The target was a T9SS type A sorting domain-containing protein from a candidate division KSB1 bacterium: MELQVKVTSNGQIVYDTHYVEEGFNKASAPVAEESSSLPEVFSLSQNYPNPFNRSAQSSQQNLATSIRFGLPEATQVQLVIFDLMGREVQRLADQPMTAGYHEMTWDGKDQAGRLAPAGVYFYQIIAGDFREWKKLAVVR

The starting design was a 65-residue minibinder: QSFSEALERLEDAAQLAILKAQLAAIKREFAENPTRDEGFYSPEFREMAIEGLKELIEYYERRLA

Computed backbone of the complex, before any changes:
Amino acid sequence: MELQVKVTSNGQIVYDTHYVEEGFNKASAPVAEESSSLPEVFSLSQNYPNPFNRSAQSSQQNLATSIRFGLPEATQVQLVIFDLMGREVQRLADQPMTAGYHEMTWDGKDQAGRLAPAGVYFYQIIAGDFREWKKLAVVR
Amino acid sequence: QSFSEALERLEDAAQLAILKAQLAAIKREFAENPTRDEGFYSPEFREMAIEGLKELIEYYERRLA
Repeated sequence: MELQVKVTSNGQIVYDTHYVEEGFNKASAPVAEESSSLPEVFSLSQNYPNPFNRSAQSSQQNLATSIRFGLPEATQVQLVIFDLMGREVQRLADQPMTAGYHEMTWDGKDQAGRLAPAGVYFYQIIAGDFREWKKLAVVR
Repeated sequence: QSFSEALERLEDAAQLAILKAQLAAIKREFAENPTRDEGFYSPEFREMAIEGLKELIEYYERRLA
């Protein structure tokens, strides 16, 4: 059984191909060079699971959601969760990181250790000149 | 239908109401600030915020259908 989490907007599936694009981008690397399984480009992936289910009453509760990103070179990385009004909820990374593929997790807690309410959030990576945002949904 | 399922439906209905109120409030905020274009008032973030709320409203509406 394959489980995919979908978020639709106006009948459009907005993240259904996230795994395929991530895998496709990695698989489209043209060279099996002896030196490298490194990313060719900077990238930010859609978090998984999304929606991130923090229902205390559900057997389907997720304890964390994963955010993956690729760095073609060693880079100072900031990875931050924001609420709808741009207020910082949690900082998942603020450090130099090596070239490669990385994964950070968010347990749904703000900086004070309180569970973030259900709603829409954004996460941003800043890695050198690379800047990208994605939407994240928390459900209960 | 069990008590646990009924409680989940009540909680989902409450979340849906909150999200609808948030969508109305953020649309009002953007309408009251039409010329701000920095930070989370940029056209990109305005679109993403509204789109995200609509998507999440649809999620809860499907659960309650």

Let's begin with the site. The target's strands offered a hydrophobic surface that included Phe82, Val120, Phe122, Trp133 and Ala137, with Lys134 and Lys135 alongside. Its loops added Pro51, a stretch from Leu84 to Gly86, Ala118, Val139 and Arg140.

The binder met this surface mainly through its second helix, where Phe45, Met48, Leu53, Leu56, Tyr59 and Tyr60 made nonpolar contacts and Glu55 formed a salt bridge. Ile26 reached in from the first helix, and Phe40 from the connecting loop. All the structures and binding effects here were computed, and none was tested by experiment.

## Candidate 1: Q15D + E58Q

In the binder's first helix, Gln15 only grazed the target's Ala118, while Glu58, in the second, had no lasting contact. Substituting both was predicted to be neutral, so the starting design stayed.

Asp15 settled against Ala118 and formed a salt bridge with the target's Arg140, and Gln58 remained uninvolved. An exposed charge pair may gain little more than it costs to pull both partners away from water.

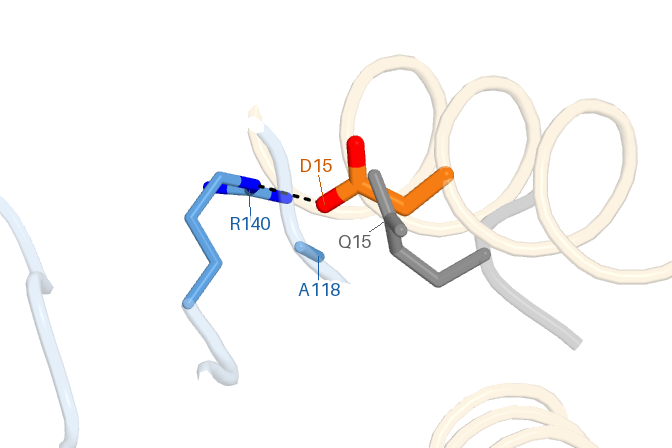
Q15D beside target Ala118 and Arg140, with the old side chain in gray, the new one in orange and the target's residues in blue. Here and below, any dashes link polar atoms that lie close in one sampled model; some don't hold up in repeat predictions, and the text doesn't count them.

## Candidate 2: S4R

Ser4 sat near the beginning of the binder's first helix, without a stable target contact. Arginine there left predicted binding about the same and was not kept. The longer, positively charged side chain found no partner either, which probably explains the result.

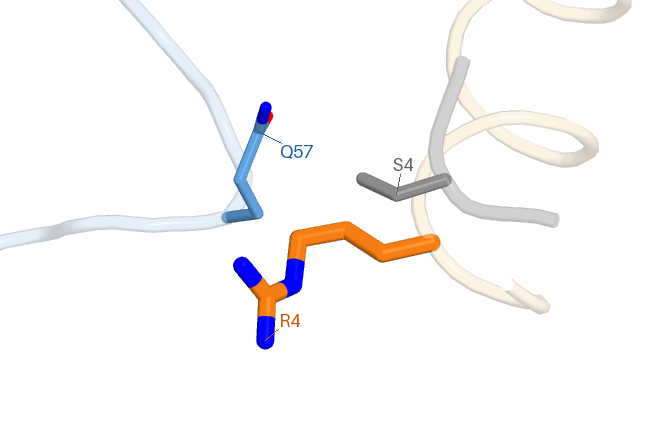
S4R, shown with the target's Gln57.

## Candidate 3: F40L + E55Y

The binder's loop residue Phe40 lay against target Phe82, Met85, Gly86 and Trp133, and its Glu55 paired with target Lys135. With both replaced, the candidate underperformed in silico and was set aside.

Leu40 touched only the target's Leu84 to Gly86 loop, and Tyr55 traded the salt bridge for contact with target Pro51. Binder Glu11 gained a hydrogen bond to target Gln57. The lost aromatic contacts, the lost charge pair or both could have been responsible.

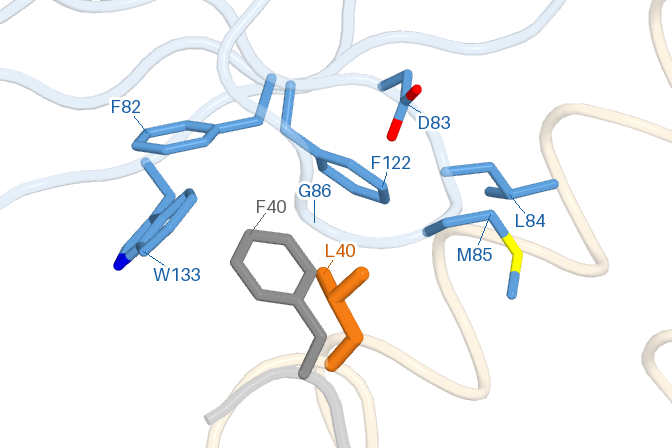
F40L among target residues including Phe82, Leu84, Met85 and Trp133.

## Candidate 4: F45M

Phe45, early in the binder's second helix, rested on the target's Trp133. Methionine in its place was predicted to boost binding greatly, and this became the best design so far.

Met45 kept Trp133 and also reached target Phe122, while binder Glu51 came to lie against target Lys135. A flexible thioether chain can probably follow the contours of neighboring aromatic rings better than a rigid phenyl group can.

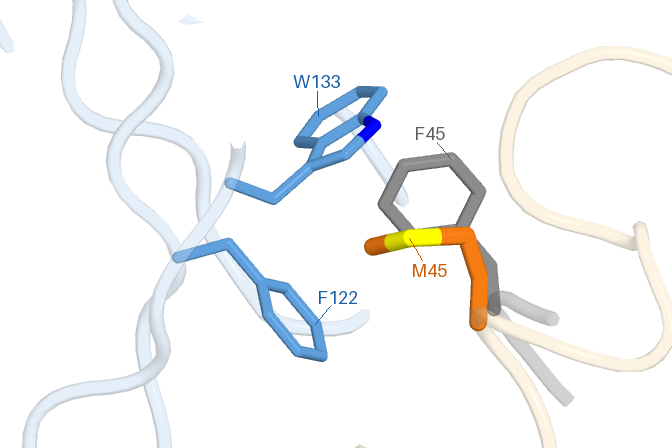
F45M next to the target's Phe122 and Trp133.

## Candidate 5: D12E + F40I

With Met45 in place, binder Phe40 contacted target Phe82, Gly86, Phe122 and Trp133, and Asp12, in the first helix, brushed target Arg140. This pair of substitutions was predicted to diminish binding and was dropped.

Glu12 had no lasting contact, Ile40 touched only target Met85, and binder Leu56 lost target Val120. A short, branched isoleucine seems a poor stand-in for the ring, although neither substitution was tried alone.

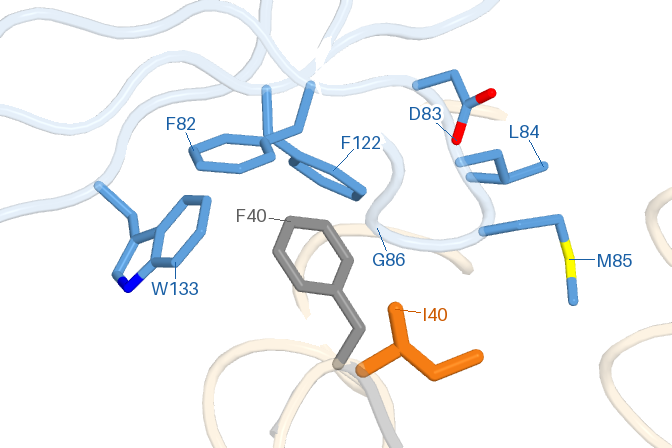
F40I with the target's Phe82, Met85, Phe122 and Trp133 nearby.

## Candidate 6: M48L

Met48, in the binder's second helix, stretched across target Phe122, Trp133, Lys134 and Lys135. The leucine version was predicted to bind much more weakly, so methionine stayed.

Leu48 held on to Lys135 alone. Leucine is also hydrophobic, but it is shorter and branched, and in this design it apparently could not reach the aromatic rings.

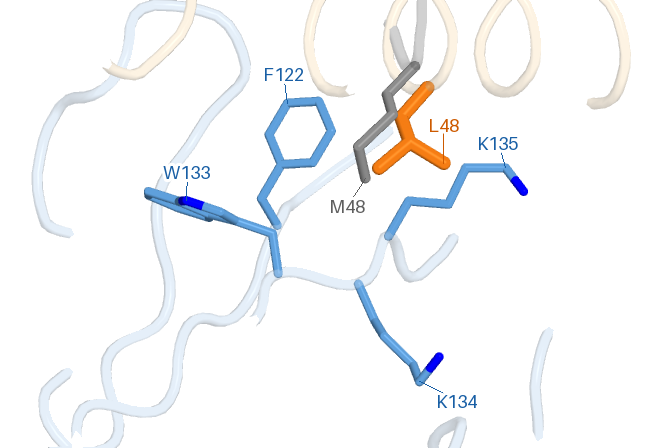
M48L facing target Phe122, Trp133, Lys134 and Lys135.

## Candidate 7: G52A

Gly52, midway along the binder's second helix, made only glancing contact with target Val120 and Lys135. Adding a methyl group was predicted to be deleterious, and the best design so far was unchanged.

Ala52 pressed against both residues, and binder Gln22 gained target Leu84. However, binder Glu51 lost Lys135 and binder Leu56 lost Val120. The methyl may have nudged the helix, making its own contacts at its neighbors' expense.

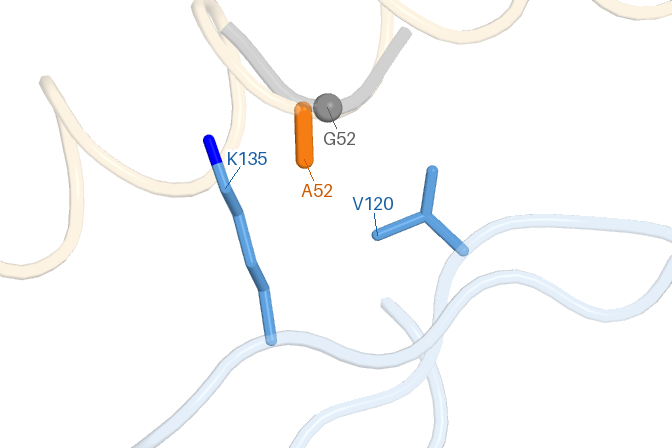
G52A beside the target's Val120 and Lys135.

## Candidate 8: F40P

Here proline replaced binder Phe40, the loop residue that met target Phe82, Gly86, Phe122 and Trp133. The candidate underperformed badly in silico and was discarded.

Pro40 retained only Gly86, though binder Tyr41 picked up target Met85. Proline's small ring probably could not cover the aromatic patch, and its constrained backbone may also have reshaped the loop.

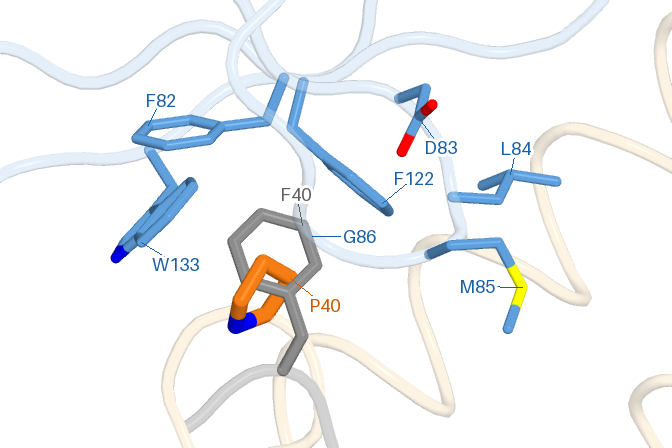
F40P among target residues including Phe82, Gly86, Phe122 and Trp133.

## Candidate 9: E51G

Glu51, in the binder's second helix, lay along the target's Lys135. Removing its side chain was predicted to diminish binding sharply, so glutamate was retained.

Gly51 had no stable contact, and binder Leu56 slipped off target Val120. The substitution took away both surface and negative charge near the lysine, and glycine's flexibility may have loosened the helix too.

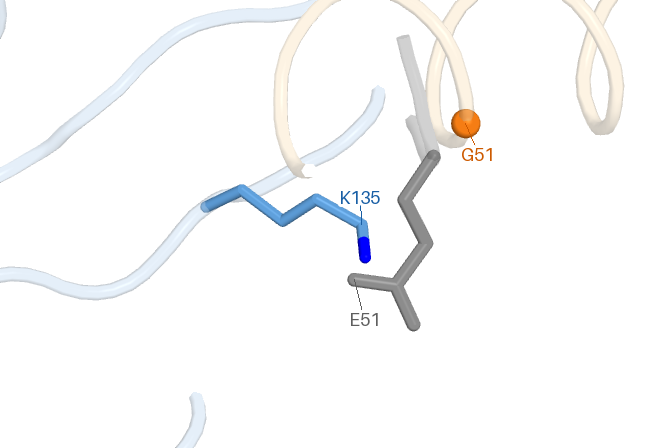
E51G, shown with the target's Lys135.

## Candidate 10: M48F

This candidate put an aromatic ring at binder Met48, whose chain spanned target Phe122, Trp133, Lys134 and Lys135. It was predicted to bind far more weakly and went no further.

Phe48 kept the aromatic partners but lost the lysines. Notice that this mirrored leucine in candidate 6. In this design, methionine's length and flexibility seemed necessary to touch both groups at once.

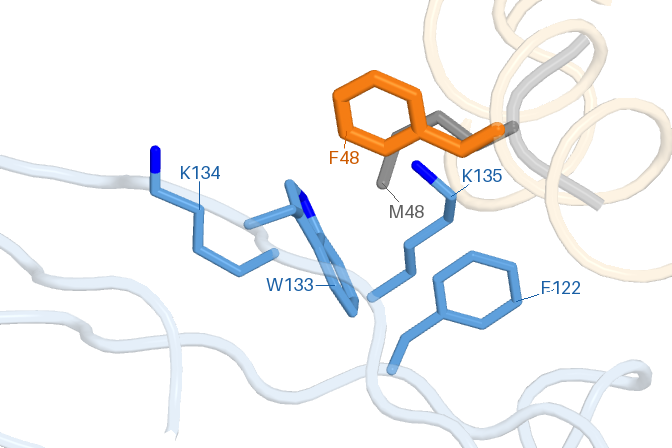
M48F alongside target Phe122, Trp133, Lys134 and Lys135.

## Candidate 11: E55A

Glu55 supplied the salt bridge from the binder's second helix to target Lys135. Trimming it to alanine was predicted to be strongly deleterious, and the substitution was dropped.

Ala55 made no lasting contact, and binder Glu51 also lost Lys135, while binder Glu29 gained target Met85. Since alanine suits helices well, the missing charge pair was the likelier cause, consistent with candidate 3.

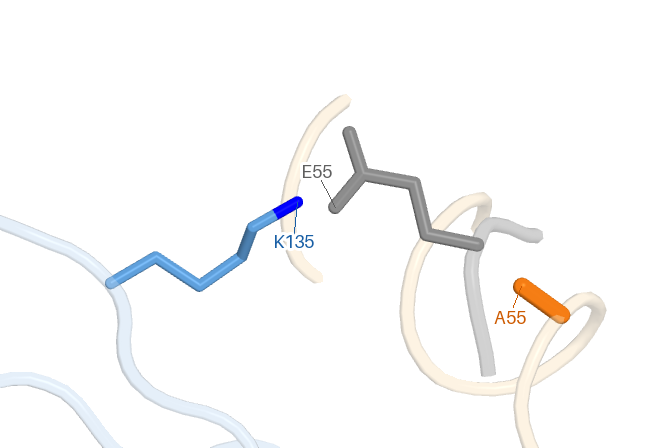
E55A near the target's Lys135.

## Candidate 12: E51Q

Binder Glu51, which rested against target Lys135, became glutamine, a side chain of similar size without the charge. The candidate underperformed in silico and was not kept.

Gln51 only skimmed the lysine. This suggests that charge helped hold glutamate there even without a salt bridge. The penalty was smaller than glycine's, perhaps because glutamine still supported the helix.

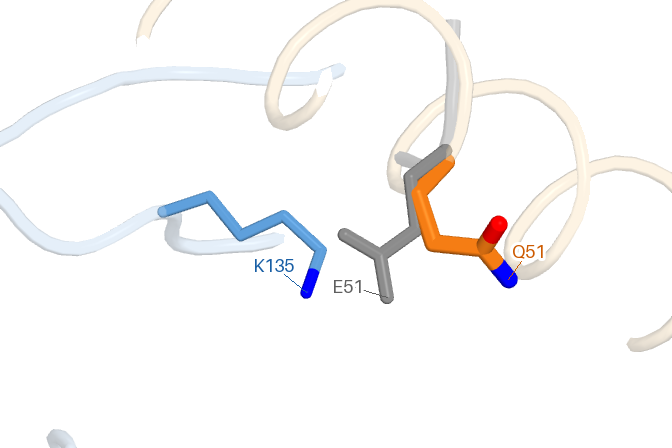
E51Q next to the target's Lys135.

## Candidate 13: F40E

Glutamate took the place of binder Phe40, in the loop facing target Phe82, Gly86, Phe122 and Trp133. This was predicted to diminish binding greatly, and phenylalanine stayed.

Glu40 merely brushed target Met85 and Gly86. Binder Glu51 and Leu56 also lost their contacts with target Lys135 and Val120, respectively. A carboxylate is costly to bury, so it probably avoided the hydrophobic patch.

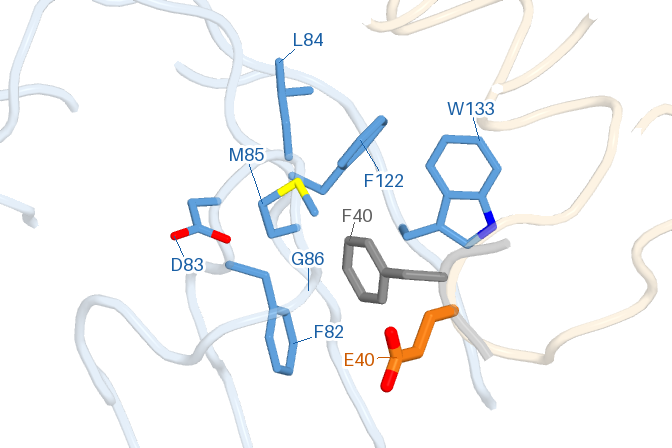
F40E with the target's Phe82, Met85, Gly86 and Trp133 nearby.

## Candidate 14: F40M

Methionine offered a flexible, nonpolar alternative to binder Phe40 at the same aromatic patch. The candidate was predicted to bind more weakly and was set aside.

Met40 contacted only target Met85. So the exchange that helped at binder position 45 did not transfer to position 40, where every replacement pointed to a need for a broad, flat ring.

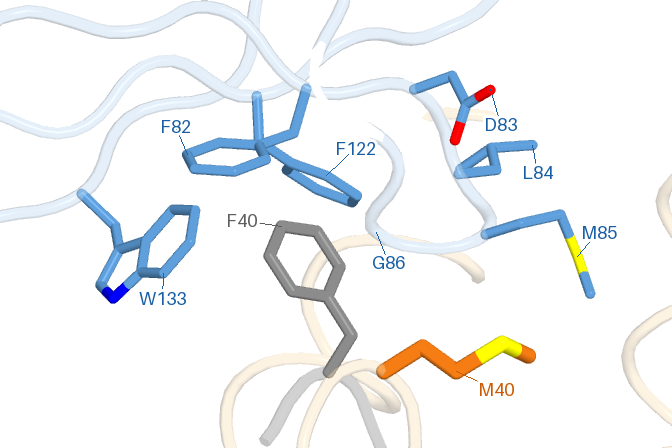
F40M among target residues including Phe82, Met85, Phe122 and Trp133.

## Candidate 15: S4R + A49V

Binder Ser4 had no stable contact, and Ala49, in the second helix, lightly touched target Leu84 and Phe122. Together, the substitutions were predicted to boost binding, and both joined F45M in the best design so far.

Val49 nestled against Leu84 and Phe122, Arg4 grazed target Gln57, and binder Tyr41 gained a hydrogen bond to the backbone of Leu84. Valine plausibly filled a hydrophobic gap. S4R alone had been neutral in the starting design, but A49V was never tried alone, so the credit belongs to the pair.

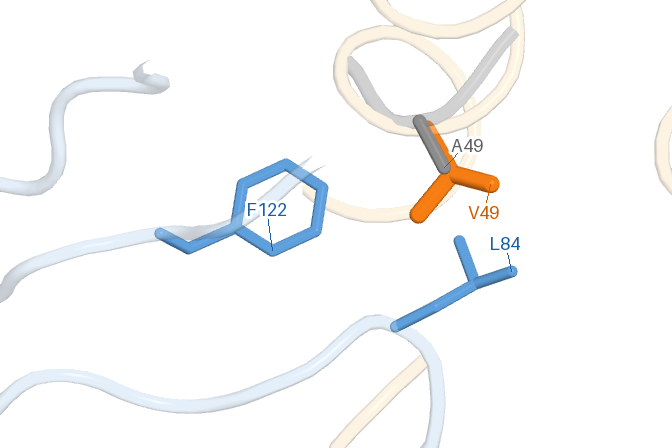
A49V beside target Leu84 and Phe122, with the earlier binder superimposed on the new pose.

## Candidate 16: Q15E

Back in the binder's first helix, Gln15 still just skimmed target Ala118. Glutamate there was predicted to be strongly deleterious and was not adopted.

Glu15 formed a salt bridge with target Arg140. Binder Phe40 gained target Leu84, but binder Tyr41 lost its hydrogen bond to that residue. Reaching Arg140 may have shifted the binder unfavorably. As in candidate 1, a bridge to this arginine came with no predicted gain.

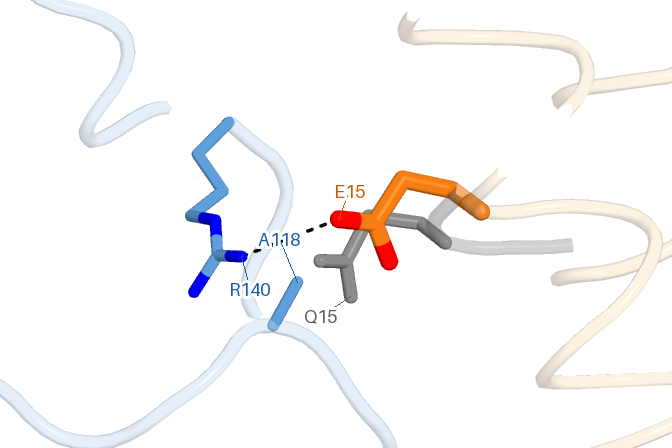
Q15E facing the target's Ala118 and Arg140.

## Candidate 17: G52A

Binder Gly52 still made only faint contact with target Val120 and Lys135, now in a design carrying Arg4 and Val49. With alanine, this candidate was predicted to bind more tightly, and it became the best design so far.

Ala52 engaged Val120, Lys135 and also target Phe122. Binder Tyr60 lost its hydrogen bond to the backbone of target Arg140, but binder Glu51 and Leu56 avoided the losses of candidate 7. Val49, about a helical turn away, may have seated the helix so that the methyl now fitted.

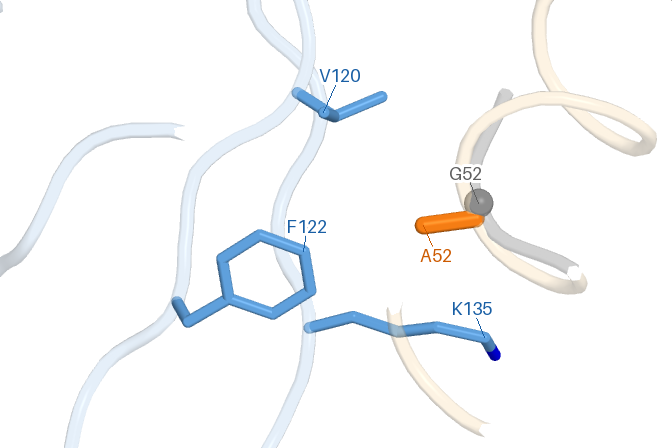
G52A with the target's Val120, Phe122 and Lys135.

## Candidate 18: M48L

In the updated binder, Met48 continued to span target Phe122, Trp133, Lys134 and Lys135. Leucine was predicted to be neutral this time, and methionine stayed.

Leu48 lost only Lys134, keeping the aromatic contacts it had missed in candidate 6. The substitutions adopted since then had probably brought those rings within reach of a shorter side chain.

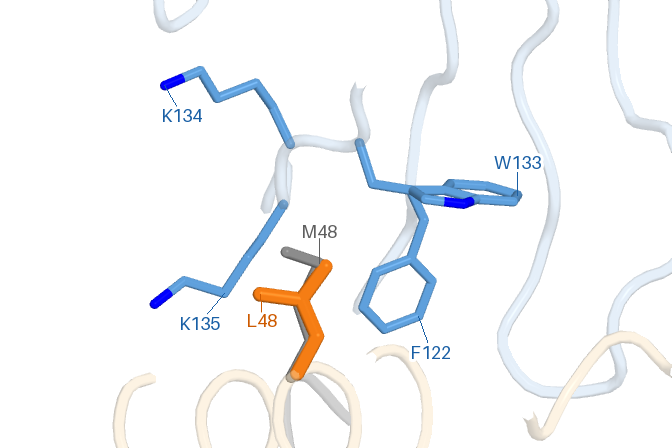
M48L beside target Phe122, Trp133, Lys134 and Lys135.

## Candidate 19: Y41M

Tyr41, in the binder's loop, formed a hydrogen bond with the backbone of target Leu84. The methionine candidate underperformed by a wide margin in silico and was discarded.

Met41 had no lasting contact. Binder Phe40 gained Leu84, and binder Glu51 formed a salt bridge with target Lys135, but these did not compensate. Lacking tyrosine's hydroxyl and ring, methionine probably could not anchor the loop.

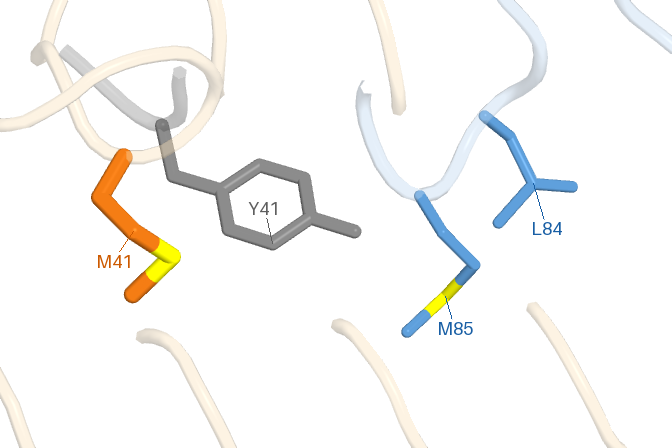
Y41M near the target's Leu84 and Met85.

## What the predictions favored

The best design overall was candidate 17, carrying S4R + F45M + A49V + G52A. It was predicted to bind far more tightly than the starting design, and its interface was modeled with confidence.

Its sequence was: QSFREALERLEDAAQLAILKAQLAAIKREFAENPTRDEGFYSPEMREMVIEALKELIEYYERRLA

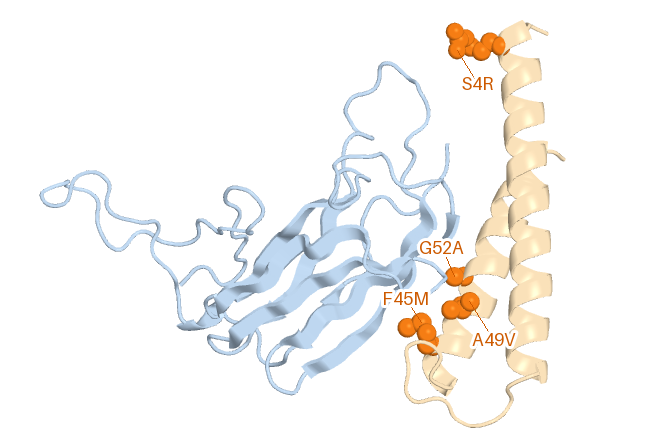
The whole final complex, with the target in pale blue, the binder in pale orange and the side chains that differ from the start as orange spheres.

So what did this target want? The predictions favored close hydrophobic coverage of its Phe82, Phe122 and Trp133. On the binder, that meant an aromatic ring at position 40 and flexible methionines at 45 and 48. Small nonpolar side chains completed the fit: valine at 49, adopted together with Arg4, and alanine at 52, which helped only after that pair was present. Binder Leu53, Leu56, Tyr59 and Tyr60 extended the interface toward target Val120 and Val139, though they were never varied.

Among polar residues, the predictions favored glutamates at binder positions 51 and 55, beside target Lys135, and a tyrosine at 41 to reach the backbone of target Leu84.

They argued against a nonaromatic residue at binder position 40, a bulky ring at 48, and removing those polar anchors, and they gave no reward for an acid at 15 paired with target Arg140. Above all, they favored side chains that added contact while leaving the main anchors seated, a fit that depended on the rest of the design.